Minibinder variants against a cyclic nucleotide-binding domain-containing protein

The target was a cyclic nucleotide-binding domain-containing protein.

Target sequence: MSIEDDVALLARVPTLRLLGEQALRMLAIGSEQRDFARGDVMFNAGEPADAGYVVQRGSFQITMEDGGFHETVARPGDLIGELALVMPMRRPSTAVALEYSSAVRIARSLFQRVLESDPVAARRLRDEFAARTSQVAHDIIMVGSKLSS

Starting binder: PSFPQRVVRRAQRSDKRGALEYALLYAYGYPDSEETRRKLRELARELLGEDASEEDVEAVVDYLLRVKRAYLKKYPGSQQLVGQLAALHEPANQ

Predicted complex (target, then binder):
């Protein structure tokens, strides 16, 4: 797989696309491909998370540790473990390959180095998460404004 | 609007907006517990001031818990994302 192909894959992820072409190139160069047979476990719930994965081929089933409302399927272009790229955490879910699959693994240490080397990319990411936070807070407050006293 | 609704509306337009947003994400992103309730009480005291009565603090907390239940019913499956955003914007990580 060429670096250009990896950059194109990463650019399909809306959050990563915000970083810009130079940052995406650095991520593509420093990341690694991982291959999975049907039924292989990408990670188990409860494990320390140190990386995110962008699905390249195939699909993965995501099952929440506490039996949350949704089991979801991650498909090519989906990013699994987005927050593991920016902070230490434990996996809240188990990810299992549903078929022969591959994913691009982005280590948090790589992601941090890319953001440290590209302040514009880091600012764009921070602004995006701040916007998501404000939108969620706004939705919460709107629900509250509609409650009867 | 009710007393708690006025308190929250005022906070949105003030320098307490960030504290409000963080506390809501934290309390809503995790299952109910003594810890999440404590966080809501801390928020309520910050919004109302140190002289706030316990009755006023509990009124705000009760309101925010009613809002939590309504919000999660309207947006099922959102709790994990909300908790992840809370962790990202935790003051120690900013």
């Amino acid at each position: 797989m060429s670096i250009e192909d990896d950059v194109a894959l990463l650019a399909r992820v809306p959050t990563l696309r915000l970083l810009g072409e130079q940052a995406l190139r650095m991520l593509a160069i420093g990341s690694e491909q991982r291959d999975f047979a049907r039924g292989d476990v990408m990670f188990n719930a409860g494990e320390p998370a140190d990386a995110g994965y962008v699905v390249q081929r195939g699909s993965f089933q995501i099952t929440m540790e506490d039996g949350g409302f949704h089991e979801t399927v991650a498909r090519p272009g989906d990013l699994i473990g987005e927050l593991a790229l920016v902070m230490p955490m434990r996996r809240p879910s188990t990810a299992v390959a549903l078929e022969y699959s591959s994913a691009v693994r982005i280590a948090r240490s790589l992601f941090q180095r890319v953001l440290e080397s590209d302040p514009v990319a880091a600012r764009r990411l921070r602004d995006e998460f701040a916007a998501r936070t404000s939108q969620v807070a706004h939705d919460i407050i709107m629900v509250g404004s509609k409650l009867s006293s | 609007p009710s007393f708690p609704q006025r308190v929250v509306r005022r906070a949105q337009r003030s320098d307490k907006r960030g504290a409000l947003e963080y506390a809501l994400l934290y309390a809503y992103g995790y299952p109910d517990s003594e810890e999440t309730r404590r966080k809501l009480r801390e928020l309520a005291r910050e919004l109302l001031g140190e002289d706030a009565s316990e009755e006023d603090v509990e009124a705000v907390v009760d309101y925010l818990l009613r809002v939590k239940r309504a919000y999660l019913k309207k947006y099922p499956g959102s709790q994990q994302l909300v908790g992840q955003l809370a962790a990202l914007h935790e003051p120690a990580n900013q």

All structures and binding outcomes here were computed, and none was measured.

The first mutant carried Pro91Tyr in binder helix 5, where the proline had no consistent contact with the target. Predicted binding went up relative to the starting binder, and this mutant became the working design. Tyr91 lay against target Val86, Arg126 and Phe129, and its backbone hydrogen-bonded to Arg126. Elsewhere, binder Glu21 gained a hydrogen bond to target Ser134. The ring probably covered a largely nonpolar patch that proline could not reach.

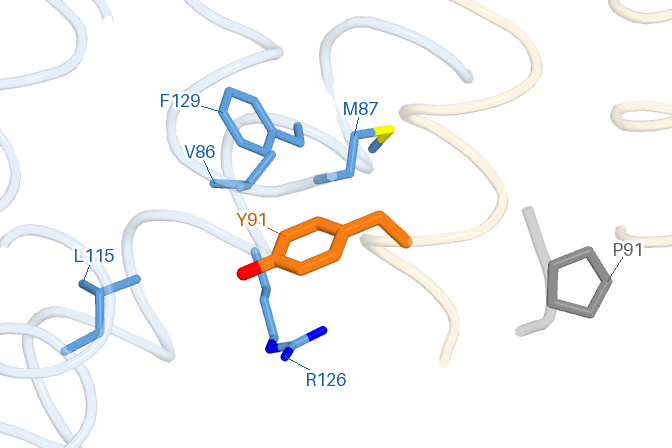
Pro91Tyr near target Val86, Met87, Arg126 and Phe129, with the old binder overlaid on the new pose, the old side chain gray, the new one orange and target residues blue. In every panel, a dashed line is a polar contact in that particular model; the text follows the consensus of the predictions, so the two can differ.

Tyr71Met, in helix 4, replaced a ring that rested on target Asp139, Ile140 and Val143. Against the working design, its predicted binding was judged far worse. The mutant could not be placed reliably on the target, suggesting that a flexible chain was a poor substitute for the broad, rigid ring.

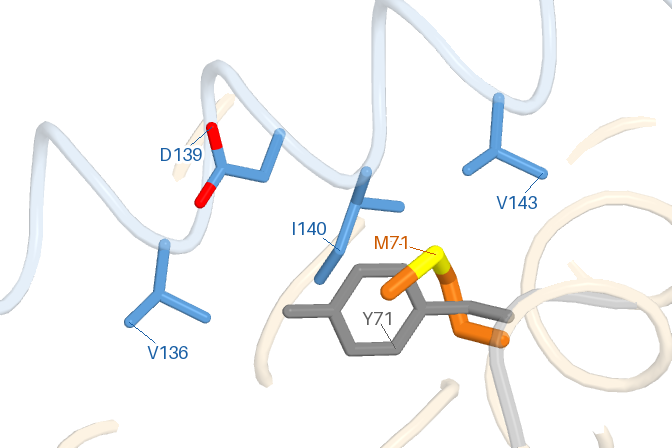
Tyr71Met overlaid on the earlier pose, with target Val136, Asp139, Ile140 and Val143.

Lys74His, also in helix 4, changed a lysine that sat close to target Lys146. Once it was introduced, the modelled interaction strengthened, and the mutation was kept. His74 made no lasting contact, so the gain likely came from easing repulsion between two positive charges.

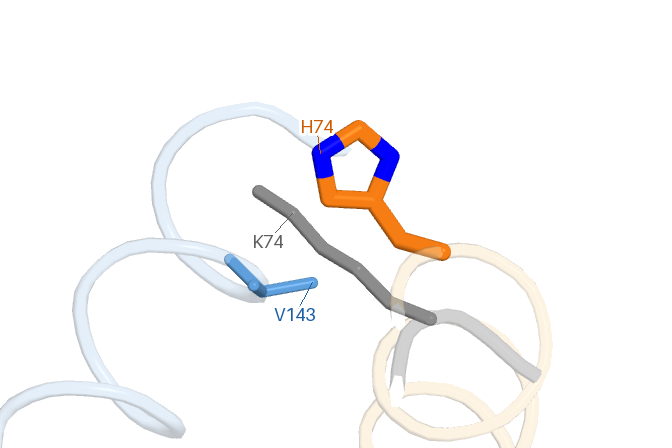
Lys74His beside target Val143.

Tyr63Leu and Gln79Trp came together. Tyr63, in helix 4, touched target Gly144 and hydrogen-bonded to its backbone, while Gln79, in helix 5, only grazed target His70. Predicted binding fell far below that of the working design, and no dependable complex emerged. Leucine could not supply tyrosine's hydrogen bond and tryptophan may have been too bulky, but neither mutation was tested alone.

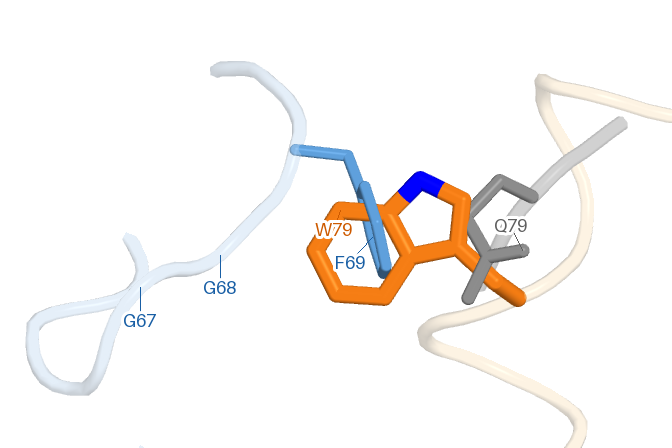
Gln79Trp overlaid on the earlier pose, with target Gly67, Gly68 and Phe69.

Leu88Lys altered a helix 5 residue nestled against target Leu83 and Phe129. The prediction rated this mutant far worse and left its placement uncertain. Burying a charge between those hydrophobic side chains was probably too costly.

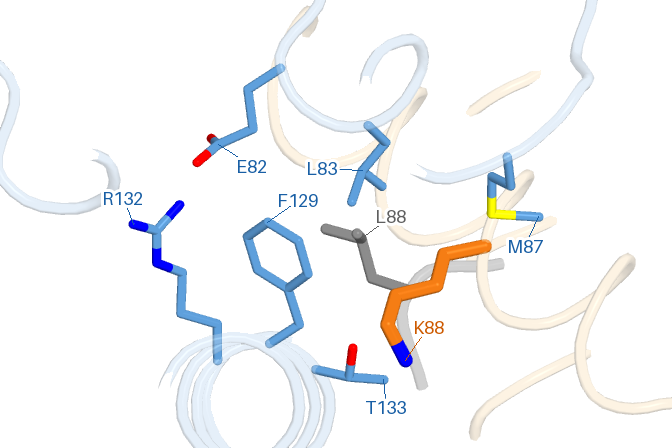
Leu88Lys among target Leu83, Met87, Phe129, Arg132 and Thr133.

Tyr91Phe removed the hydroxyl from a binder residue that now touched target Val86, Met87, Arg126 and Phe129. With this change, the computed interaction weakened sharply. Phe91 retained the other neighbors but lost Met87 and the backbone hydrogen bond to Arg126. The hydroxyl may have helped seat the residue, though the contacts only partly explained so large a drop.

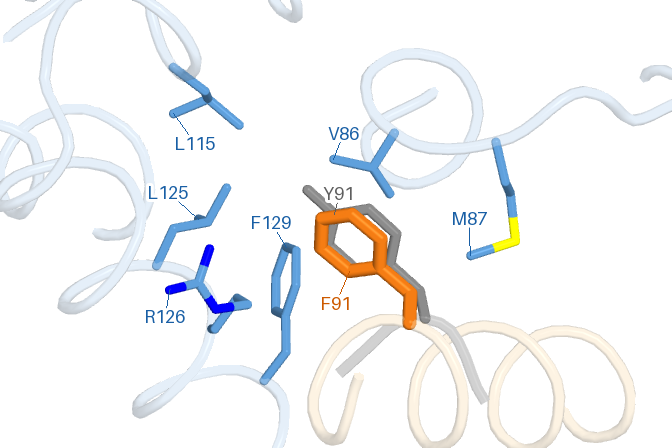
Tyr91Phe with target Val86, Met87, Arg126 and Phe129.

Ala92Val enlarged the next residue in helix 5, which met target Arg126, Phe129 and Ala130. Expected binding dropped steeply. Valine touched the same residues, but amid other shifts binder Tyr91 lost target Phe129 and binder Leu25 lost target Thr133. The branched side chain may have wedged a close-fitting region apart.

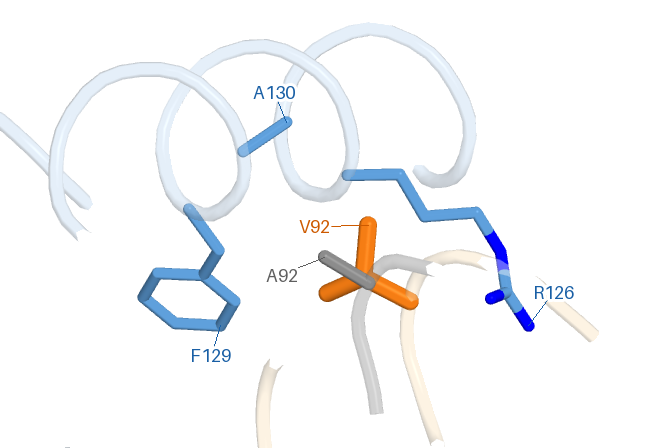
Ala92Val against target Arg126, Phe129 and Ala130.

Glu21Thr, in helix 2, replaced a residue that hydrogen-bonded to target Ser134 and touched Ala137. Its modelled binding came out far worse than the working design's. Thr21 reached only Ala137, and binder Gln5 lost its hydrogen bonds to the backbone of target Gly144 and Leu147. Threonine was probably too short to engage Ser134.

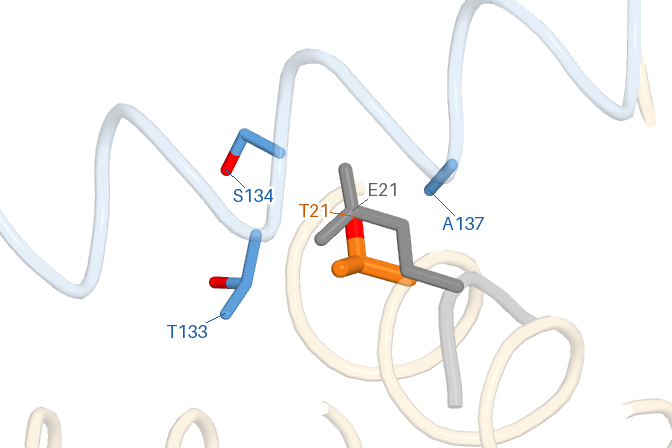
Glu21Thr with target Thr133, Ser134 and Ala137.

Ala87Ile added bulk where helix 5 met target Met87. With isoleucine in place, the predicted interaction weakened. The Met87 contact remained and others appeared elsewhere, including binder Leu81 with target Met64, so the contacts offered no clear explanation.

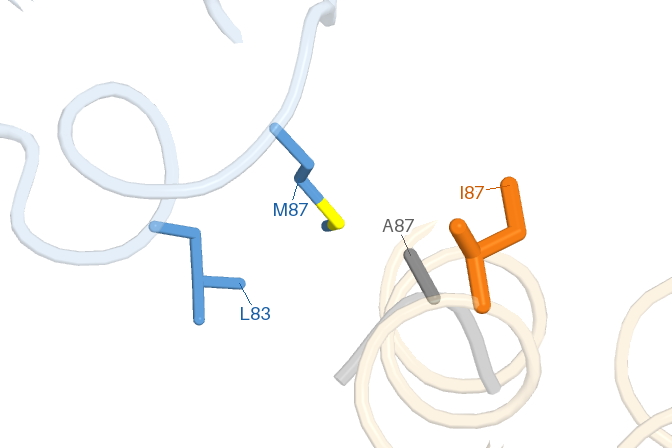
Ala87Ile beside target Leu83 and Met87.

Ala87Leu replaced the same alanine, next to target Met87, with a differently branched chain. Computed binding went down against the working design. Leu87 only brushed Met87. Taken together, the two mutants suggested that this position suited a small residue better than added hydrophobic bulk.

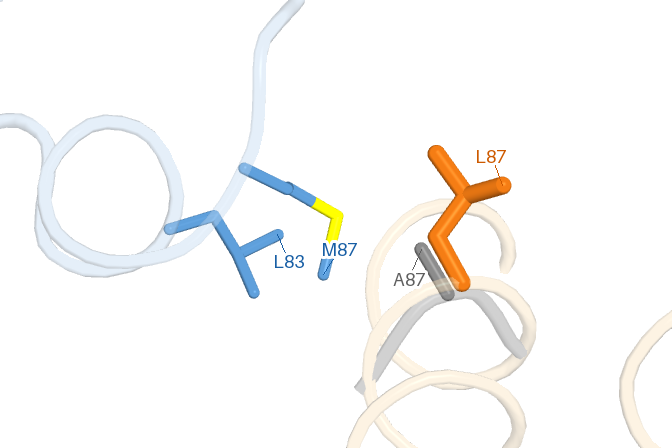
Ala87Leu beside target Leu83 and Met87.

Tyr91Arg exchanged the binder ring lying on target Val86, Met87, Arg126 and Phe129 for a charged chain. It was predicted to bind far worse, and no trustworthy arrangement was found. Arginine likely matched the nonpolar patch poorly and may have been repelled by Arg126.

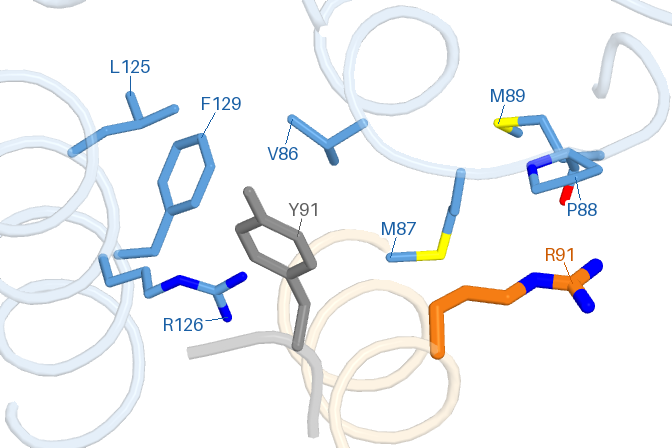
Tyr91Arg overlaid on the earlier pose, with target Val86, Met87, Arg126 and Phe129.

Leu85Phe and Tyr91Trp were paired in helix 5, where the leucine touched target Val136 and the tyrosine covered the patch around target Phe129. The modelled interaction persisted at about the same strength, and the pair was not adopted. Phe85 stayed on Val136. Trp91 kept the backbone hydrogen bond and reached target Leu115 and Leu125, but gave up Met87. Meanwhile, binder Tyr63 left target Gly144, and binder Arg66 lost its hydrogen bond to target Ser148. Gains and losses may have cancelled, although the mutations' separate effects were unknown.

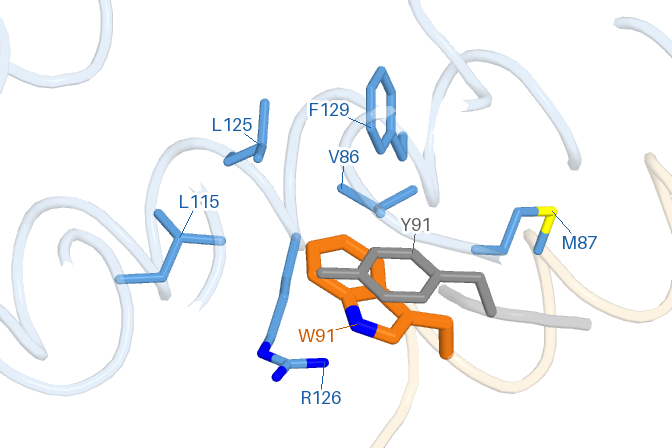
Tyr91Trp with target Val86, Met87, Leu115, Leu125, Arg126 and Phe129.

Val8Ile, in helix 1, was combined with Glu21Asp. The valine had rested on target Ile141, and the glutamate on Ser134 and Ala137. Predicted binding was down by a wide margin. Ile8 scarcely reached Ile141, whereas Asp21 preserved its contacts, including the Ser134 hydrogen bond. Binder Gln5 and Tyr63 lost interactions with target Gly144. Either the bulkier isoleucine or the shorter acid could have shifted the binder, and keeping the Ser134 bond was evidently not enough.

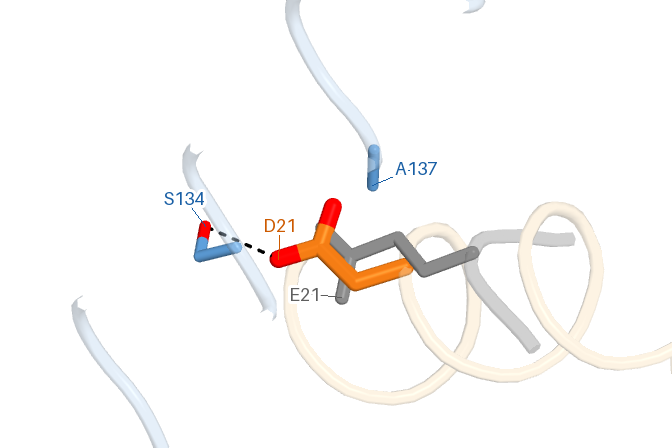
Glu21Asp with target Ser134 and Ala137.

Leu25Arg changed a helix 2 residue seated on target Thr133, Val136 and Ala137. Its computed binding was judged far poorer, with no reliable bound structure. This mostly nonpolar stretch of target helix probably could not accommodate a long, charged side chain.

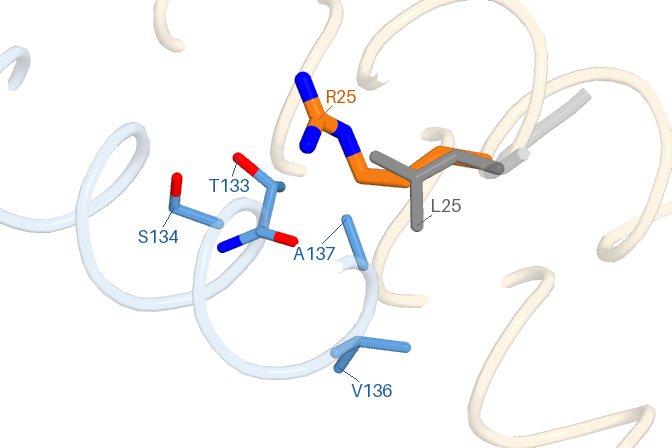
Leu25Arg overlaid on the earlier pose, with target Thr133, Ser134, Val136 and Ala137.

Tyr28Val and Leu81Glu were made together. Tyr28, in helix 2, touched target Ile140, while Leu81, in helix 5, had no regular partner on the target. Once both were introduced, the predicted interaction strengthened, and they joined the working design. Val28 still met Ile140, and Glu81 formed no persistent contact. Binder Leu24 gained contact with Ile140, and binder Leu85 took over from Leu25 at target Thr133. Valine may have let helix 2 settle closer, or glutamate may have suited an exposed site, but neither could be credited alone.

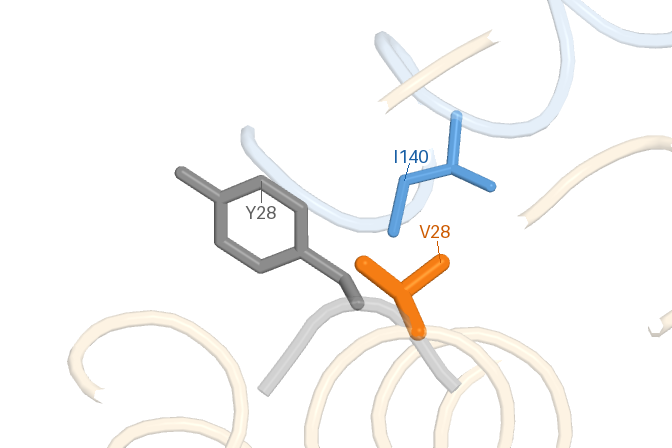
Tyr28Val against target Ile140.

The best design overall carried Tyr28Val, Lys74His, Leu81Glu and Pro91Tyr. It had a confidently modelled interface and was predicted to bind far better than the starting binder.

Final binder: PSFPQRVVRRAQRSDKRGALEYALLYAVGYPDSEETRRKLRELARELLGEDASEEDVEAVVDYLLRVKRAYLKHYPGSQQEVGQLAALHEYANQ

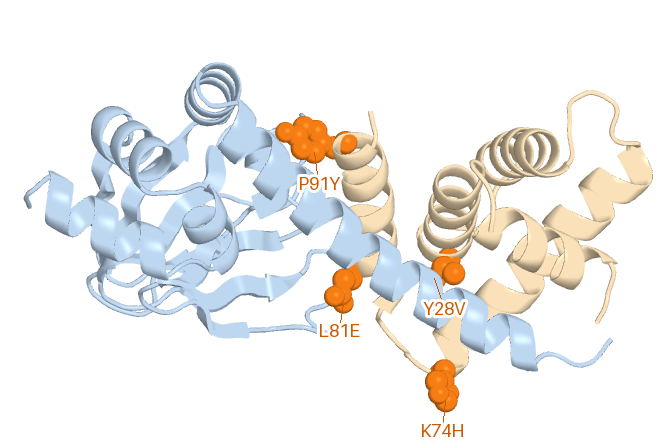
The final complex, with the target pale blue, the binder pale orange and the side chains that differ from the start as orange spheres.

The predictions favored a binder that laid uncharged, largely hydrophobic side chains along the target helix from Phe129 to Gly144: Leu88 at target Phe129 and nearby Leu83, Leu25 at Val136 and Ala137, and the Tyr71 ring at Ile140. At binder position 91 they favored tyrosine over proline, phenylalanine or arginine, with tryptophan comparable in the one pairing tested. Hydrogen bonds completed the interface, from binder Glu21 to target Ser134 and from binder Gln5, Tyr63 and Arg66 to the target backbone between Gly144 and Ser148.

They also favored small residues at binder positions 87 and 92, and Val28 together with Glu81. The things to avoid, by these predictions, were positive charge at binder positions 25, 88 and 91 or facing target Lys146, a short threonine at binder position 21, and loss of the ring at position 71.